# Side-chain swaps in a minibinder against TonB

A tyrosine in a proline-rich loop is the landmark of this site on the energy transducer TonB from Pseudoalteromonas xiamenensis. The binder is an 82-residue miniprotein, mostly helical, that ends in a short strand. Every structure here, and every gain, loss or tie, comes from computation rather than measurement.

Target: MKTTLLIAPILLTMTACNTINSKKVALDYIDLSKQEQQNQLEQYWTLKKNIPPVYPVSAAANGKSGCVDVVFGINPEGKMEGYSIRSSYPKGVFDDAAVIAVSKWRWDPTQDNVAKKPVLTSVRLDFMLLKDANDAQFLANCPMAHS

Starting binder: QSVKEYLKEKSKKLSNDPKEYKEQIYSILEYLAEVVVESEEEFEENKKQVKDFLEELLKKEKDEEKKEIIKIALKAVVAARQ

Here is the predicted structure of the unmutated complex.
Amino acid sequence: MKTTLLIAPILLTMTACNTINSKKVALDYIDLSKQEQQNQLEQYWTLKKNIPPVYPVSAAANGKSGCVDVVFGINPEGKMEGYSIRSSYPKGVFDDAAVIAVSKWRWDPTQDNVAKKPVLTSVRLDFMLLKDANDAQFLANCPMAHS
Amino acid sequence: QSVKEYLKEKSKKLSNDPKEYKEQIYSILEYLAEVVVESEEEFEENKKQVKDFLEELLKKEKDEEKKEIIKIALKAVVAARQ
């Protein structure tokens, strides 16, 4: 006399949303997304259409300033294709506004990029209320970019 | 729909209820973010049209709760961004 108990394990898999290398377009990107490589972007693509982000009204209502570091692909048409949020402060507050802005950007291939090679790059977008220009917490989490 | 036409239609339907008014005013910022533009110059012109519209509303508005709603929207329009 034996009782067999079958236990079905529930495996909750955490899928990283917003990765640009798994689901969108299987492009062979030249990876220029690391900070030291960003100056190489000018060899491949020139930013033609630079649309600033719109400040989220809820963030303005709550007096929040912050920044978002977006990693994204430039496809052969000179458009954003795929993105991920590498970091953001405050987490989740400015992410959508940053991505919407970058999604509107347009790039022209340079004369050295006749093949229109796709690249992976990044940008940091800052969202700053005037009162926070010298705020220590803002500056600590969104440091000024230096050469 | 151009930002000018959008704002004209929005102004005809502004509610006296502050909660609905807030949703209407804040949706203008969502529209500004979503509208297709061909250049940075066009975006800045659209932003100026939204700013001017909100400033005119603020001048006319006497309800303190609605004035605060408009001021928050203006703060978002004029906030510094990259």

At the start, binder L32, A33 and F43 gather around target V54, while binder Y26 and A76 meet target V57. Binder A33, V37 and A80 make backbone hydrogen bonds to target K104, K49 and M128, respectively. Each mutant is built on and compared with the incumbent, the best design so far.

## 1. K71R+A80Y

Binder K71, in helix 4, has no steady target contact. A80, in the strand, pairs its backbone with that of target M128. The modelled interaction gets much weaker, and the starting design stays.

Y80 loses the hydrogen bond and only grazes target Y55, D126 and M128. Disturbed strand pairing is a plausible cause, though either swap could be responsible.

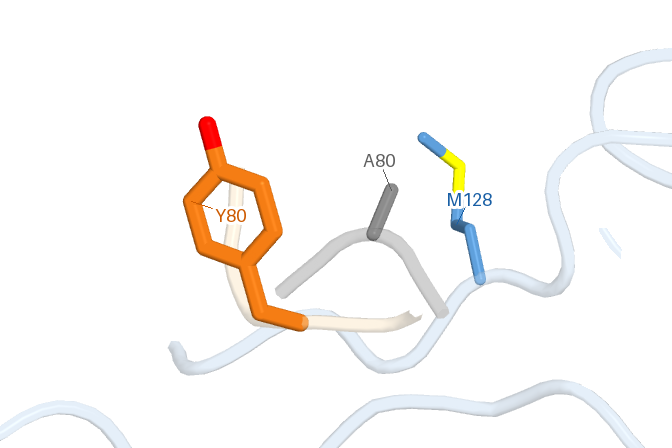
A80Y beside target M128, with the old side chain in gray, the new one in orange and the target in blue. Throughout, dashed lines are the polar contacts of just the one model drawn; the text goes by what most predictions agree on, which may be fewer bonds.

## 2. V37L+A79R

Both binder positions lie in loops: V37 bonds to target K49 and rests on I51, while A79 leans on target Y55. The pair is predicted to impair binding severely.

No reliable pose emerges. A long, charged arginine may be hard to fit where a methyl group meets the tyrosine, and the leucine may add to the trouble.

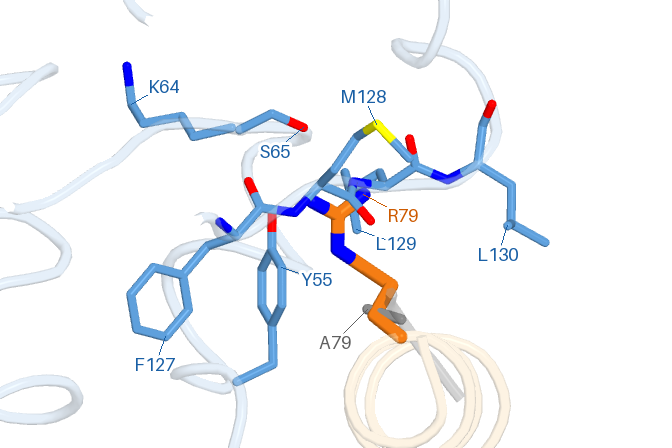
A79R overlaid on the incumbent's pose, near target Y55, F127 and L129.

## 3. A33L+E34G

In binder helix 2, A33 touches target V54 and bonds to K104, which binder E34 only brushes. The modelled interaction weakens sharply.

The mutant cannot be placed with confidence, so contacts offer no explanation. Glycine may loosen the helix, or branched leucine may fit poorly.

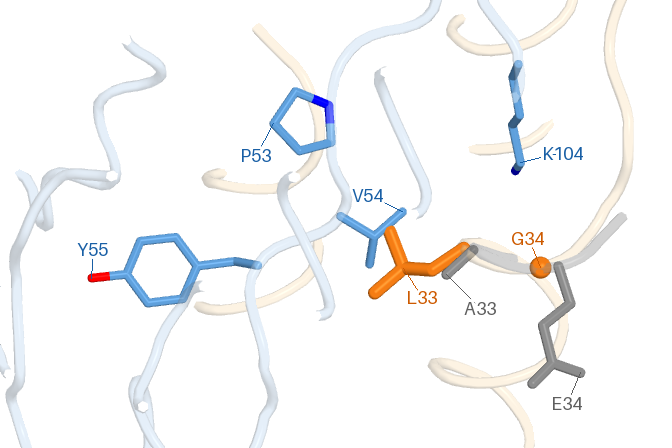
A33L+E34G superimposed on the incumbent's pose, with target V54, Y55 and K104.

## 4. A33L+E40K+K75R

Binder A33 sits on target V54, binder E40 in helix 3 skims target N50 to P52, and binder K75 in helix 4 lies against target A60 and L129. Predicted binding is greatly impaired.

Again the pose is uncertain. A33L is shared with the previous mutant, which makes it a suspect, but the charge reversal at 40 and the larger arginine are not ruled out.

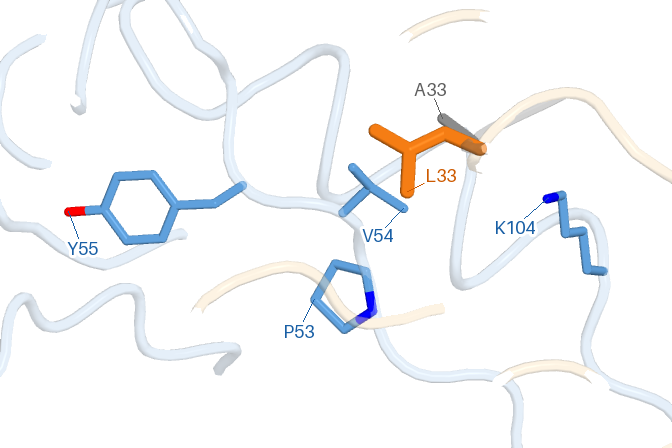
A33L laid onto the incumbent's pose, beside target P53, V54, Y55 and K104.

## 5. E34Q+V37L

Binder E34 lightly touches target K104, and binder V37 engages target K49 and I51. The modelled interaction gets weaker.

Q34 stays peripheral, brushing target I100 and K104. L37 keeps its contact with target I51 but loses the bond to K49, suggesting that the longer side chain shifts the loop's backbone.

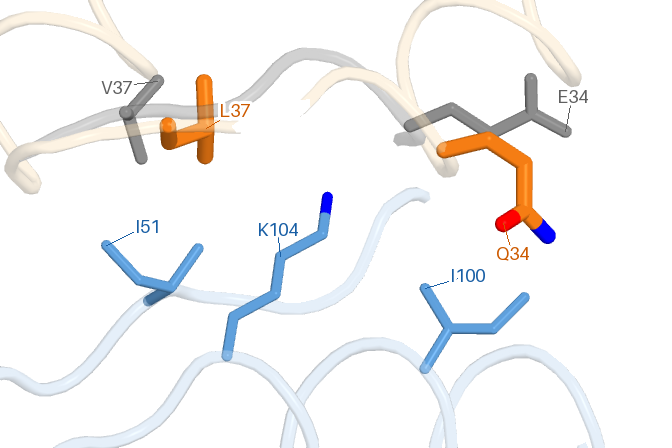
V37L and E34Q with target I51, I100 and K104.

## 6. L32M+Q82M

Binder L32, in helix 2, presses on target V54, and the terminal Q82 rests on target L125. These swaps are predicted to impair binding heavily.

M32 still meets target V54, and M82 reaches target N50, P52 and W105 as well as L125. The contacts do not explain the loss.

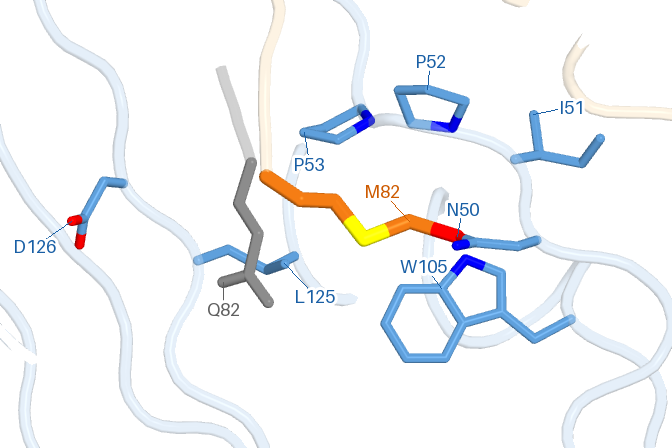
Q82M among target N50, P52, W105 and L125.

## 7. K48Q+R81A

Binder K48, in helix 3, makes no lasting contact, while R81 in the strand lies on target P53. The modelled interaction gets much stronger, and this mutant becomes the incumbent.

A81 keeps target P53 and adds F127, while Q48 remains out of contact. A methyl group probably suits the nonpolar space between proline and phenylalanine better than arginine does, although the swaps are not tested separately. Binder E40 now also rests on target P52.

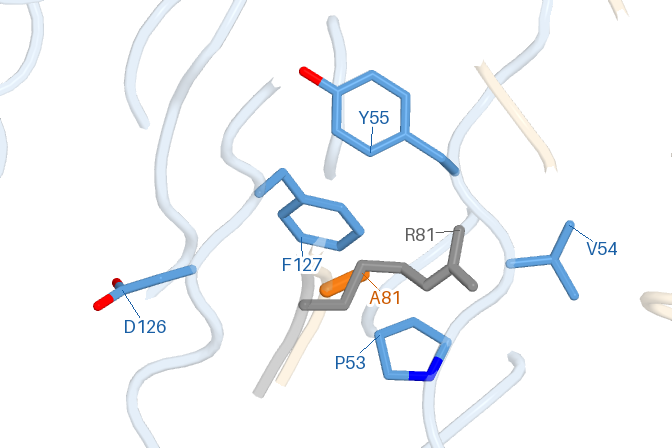
R81A with target P53, Y55 and F127.

## 8. S39V+E44D+A76Q

Binder loop residue S39 grazes target K49 and I51, and binder E44 in helix 3 grazes target P52. Binder A76, in helix 4, sits against target V57. The result is a far weaker modelled interaction.

There is no dependable pose. One possibility is that the larger, polar glutamine prevents helix 4 from closing on the valine.

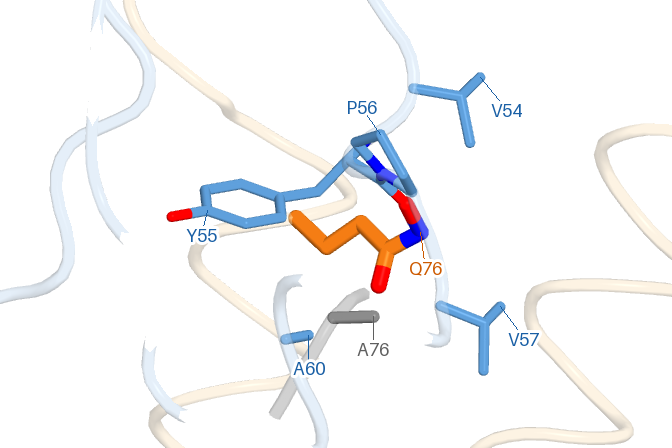
A76Q near target Y55, V57 and A60.

## 9. A33T+E34Y+E40D+F43Y

Binder A33 and E34 lie by target K104, with A33 also on target V54. In helix 3, E40 meets target P52, and binder F43 spans target I51, P52 and V54. Predicted binding suffers badly.

T33 keeps target V54 but loses the K104 bond, and binder Y34 and D40 make only glancing contacts. Binder Y43 and L32 both leave target V54, though binder L29 gains target V57. The hydrophobic cluster seems to loosen, perhaps to accommodate the hydroxyl at 43.

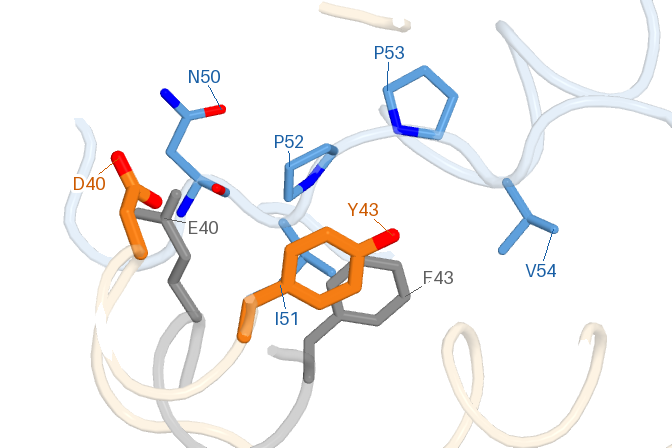
F43Y and E40D along target N50 to V54.

## 10. A76Y+A81N

Binder A76 touches target V57, and binder A81 touches target P53 and F127. Replacing both makes the modelled interaction much weaker.

The complex has no trustworthy arrangement. Both swaps add bulk and polarity at nonpolar contacts, so crowding is a reasonable guess.

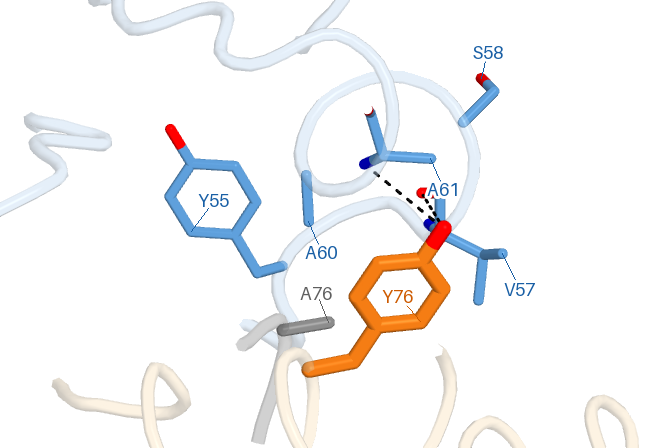
A76Y beside target V57, A60 and A61.

## 11. E40D+F43V

Binder E40 lies on target P52, and binder F43 covers target I51, P52 and V54. Shortening both is predicted to impair binding greatly.

Neither new residue holds a steady contact. Binder L32 leaves target V54, and the bonds to target K49 and K104 vanish, although binder A80 gains packing against target M128. The shorter side chains probably cannot reach the loop, unseating their neighbours too.

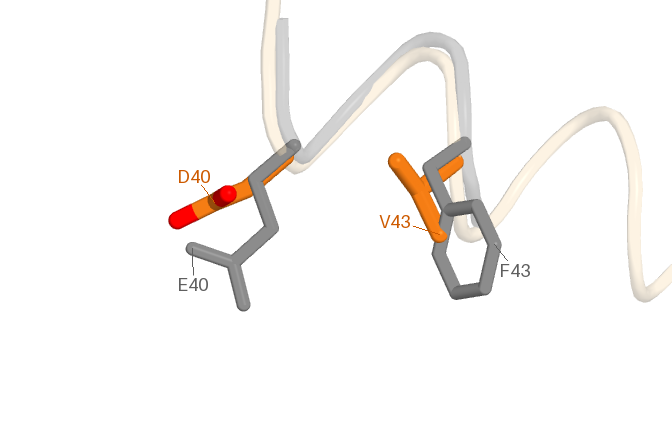
F43V and E40D, with the old binder laid onto the new pose and no target residue near enough to draw.

## 12. K75I+V78N+A80Y

In binder helix 4, K75 contacts target A60 and L129, and V78 skims target L130. Binder A80 pairs with the backbone of target M128. The modelled interaction gets stronger, and all three swaps are carried forward.

Y80 keeps the hydrogen bond and adds packing against target D126 and M128. I75 touches only lightly, and N78 has no steady contact. The tyrosine is the likeliest contributor, but mutant 1 suggests that it helps only in a setting where the strand stays paired.

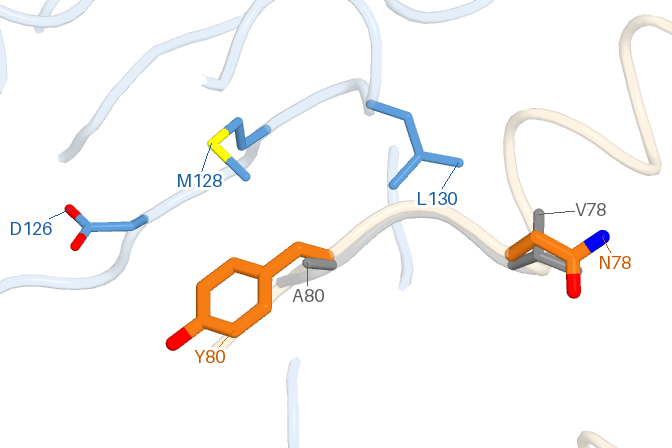
A80Y and V78N with target D126, M128 and L130.

## 13. E40A+A81R+Q82R

Binder E40 meets target P52, binder A81 meets target P53 and F127, and binder Q82 now pairs with the backbone of target D126. The modelled interaction becomes far weaker.

No convincing pose forms. Restoring arginine at 81 may undo the fit gained in mutant 7, though the other swaps could also contribute.

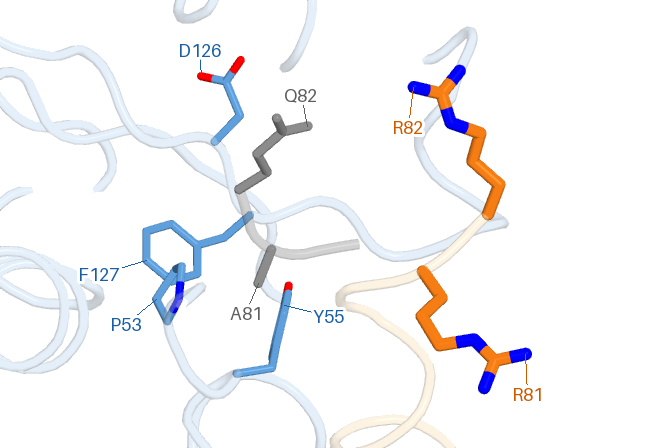
Q82R and A81R overlaid on the incumbent's pose, with target P53, D126 and F127.

## 14. L32D+V37F+A76I+Y80R

These binder positions touch, in order, target V54; K49 and I51; V57; and D126 and M128. The combination is predicted to impair binding severely.

R80 preserves the strand bond, and I76 reaches target V57 and A60. However, binder D32 moves to target P52, and binder A33, F37 and E40 lose their contacts. Placing a carboxylate in the hydrophobic cluster plausibly displaces this side of the binder.

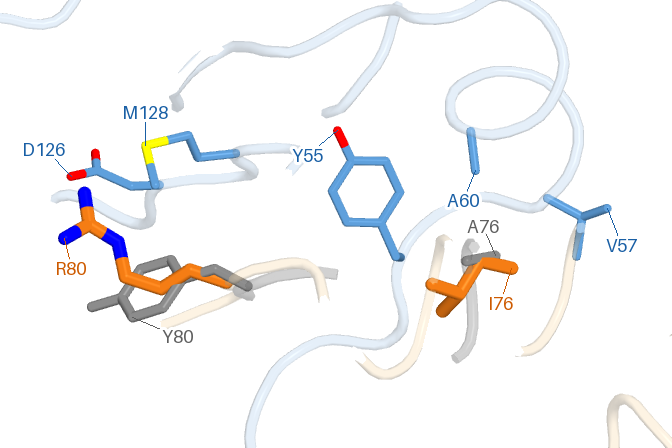
Y80R and A76I with target V57, A60, D126 and M128.

## 15. I75W+A76F

Binder I75 brushes target A60 and L129, while binder A76 rests on target V57. With two aromatics here, the modelled interaction is much weaker.

The pose is unresolved. As with the other replacements of A76, extra bulk may disturb how helix 4 sits.

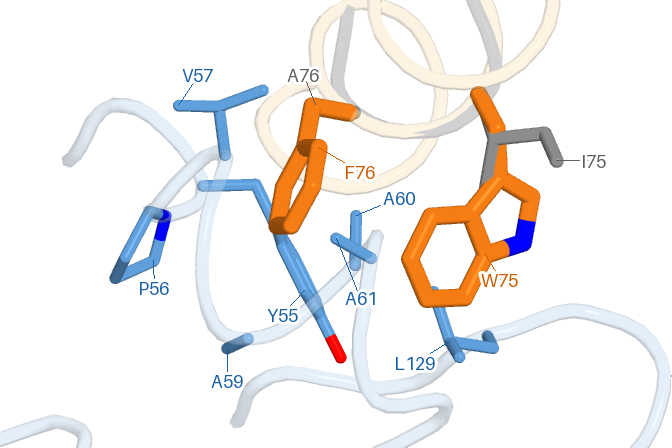
A76F and I75W laid onto the incumbent's pose, near target V57, A60 and L129.

## 16. L32K+S39L

Binder L32 contacts target V54, and binder S39 lies at the edge of target K49 and I51. Predicted binding falls steeply.

K32 and L39 only graze target V54 and I51, respectively. Binder E38 gains a salt bridge with target K49, which apparently cannot make up for the lost hydrophobic packing.

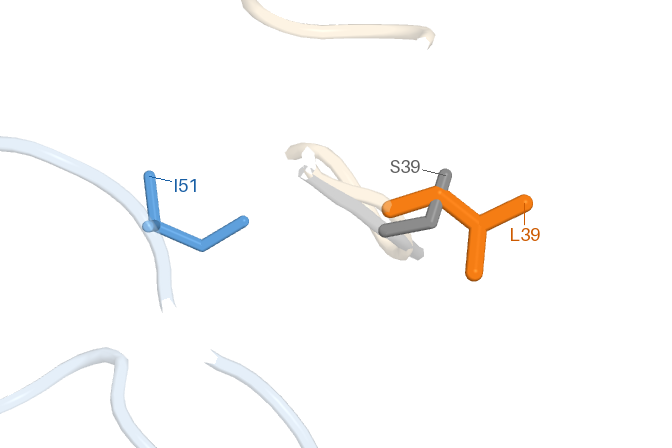
S39L next to target I51.

## 17. Y26V+E34D+E44L

Binder Y26, in helix 2, lies on target V57, while binder E34 and E44 skim target K104 and P52, respectively. The modelled interaction is essentially unchanged, and the incumbent stays.

V26 still meets target V57, D34 remains marginal, L44 has no steady contact, and binder I72 gains target A60. Position 26 seems not to need an aromatic ring.

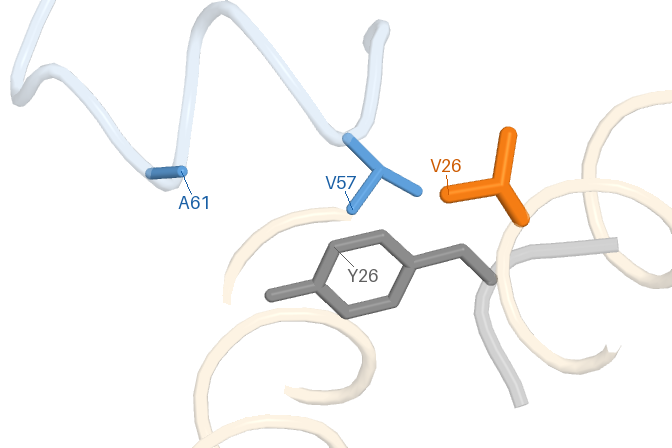
Y26V with target V57 and A61.

## 18. L29Y+A33E+E44F+E56D

Binder L29, in helix 2, just reaches target V54 and V57, and binder A33 engages target V54 and K104. In binder helix 3, E44 brushes target P52, and E56 has no steady contact. The set is predicted to improve binding and becomes the incumbent.

Y29 covers target V54, Y55 and V57 and hydrogen-bonds to the Y55 backbone. E33 keeps the alanine's contacts and adds target I100, so this position can accept a longer side chain. F44 settles on target P52, and binder A79 gains target L129, while binder D56 stays clear. Fuller coverage of the loop probably explains the gain, but no single swap can be credited.

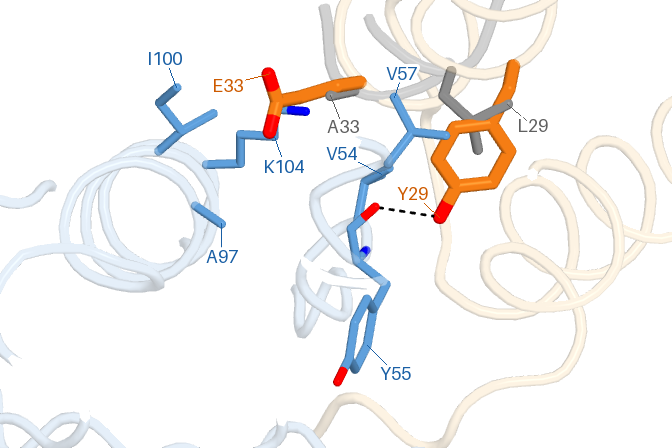
A33E and L29Y with target V54, Y55, V57, I100 and K104.

## The final design and what TonB wants

Mutant 18 is the best overall, with a much stronger modelled interaction than the start and a confidently predicted interface. It carries L29Y+A33E+E44F+K48Q+E56D+K75I+V78N+A80Y+R81A.

Final binder: QSVKEYLKEKSKKLSNDPKEYKEQIYSIYEYLEEVVVESEEEFFENKQQVKDFLEDLLKKEKDEEKKEIIKIALIAVNAYAQ

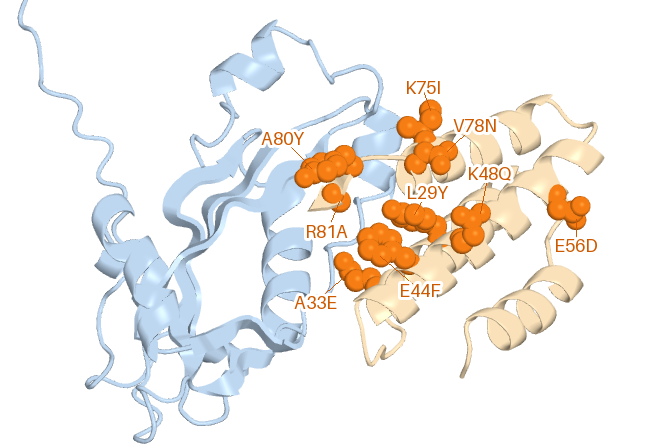
The final complex, with the target in pale blue, the binder in pale orange and side chains that differ from the start as orange spheres.

The predictions favor hydrophobic cover over target I51 to V57. That means leucine at binder position 32, valine at 37 and phenylalanine at 43, joined by phenylalanine at 44 and a tyrosine at 29 that also bonds to the target backbone. Alanine or glutamate at 33 can preserve the bond to target K104, and glutamate at 40 rests on target P52.

They also favor alanine at binder 76, 79 and 81, facing target V57, Y55 and the P53/F127 pair, respectively. The binder's strand is best kept paired with target D126 and M128, with tyrosine at 80 adding packing as long as that pairing holds.

Because the swaps come in groups, the cautions are inferences: avoid charge at 32, bulk at the three alanines, and replacements of V37, E40 or F43. An extra contact or salt bridge at the rim is not expected to compensate for losing the packing around target V54.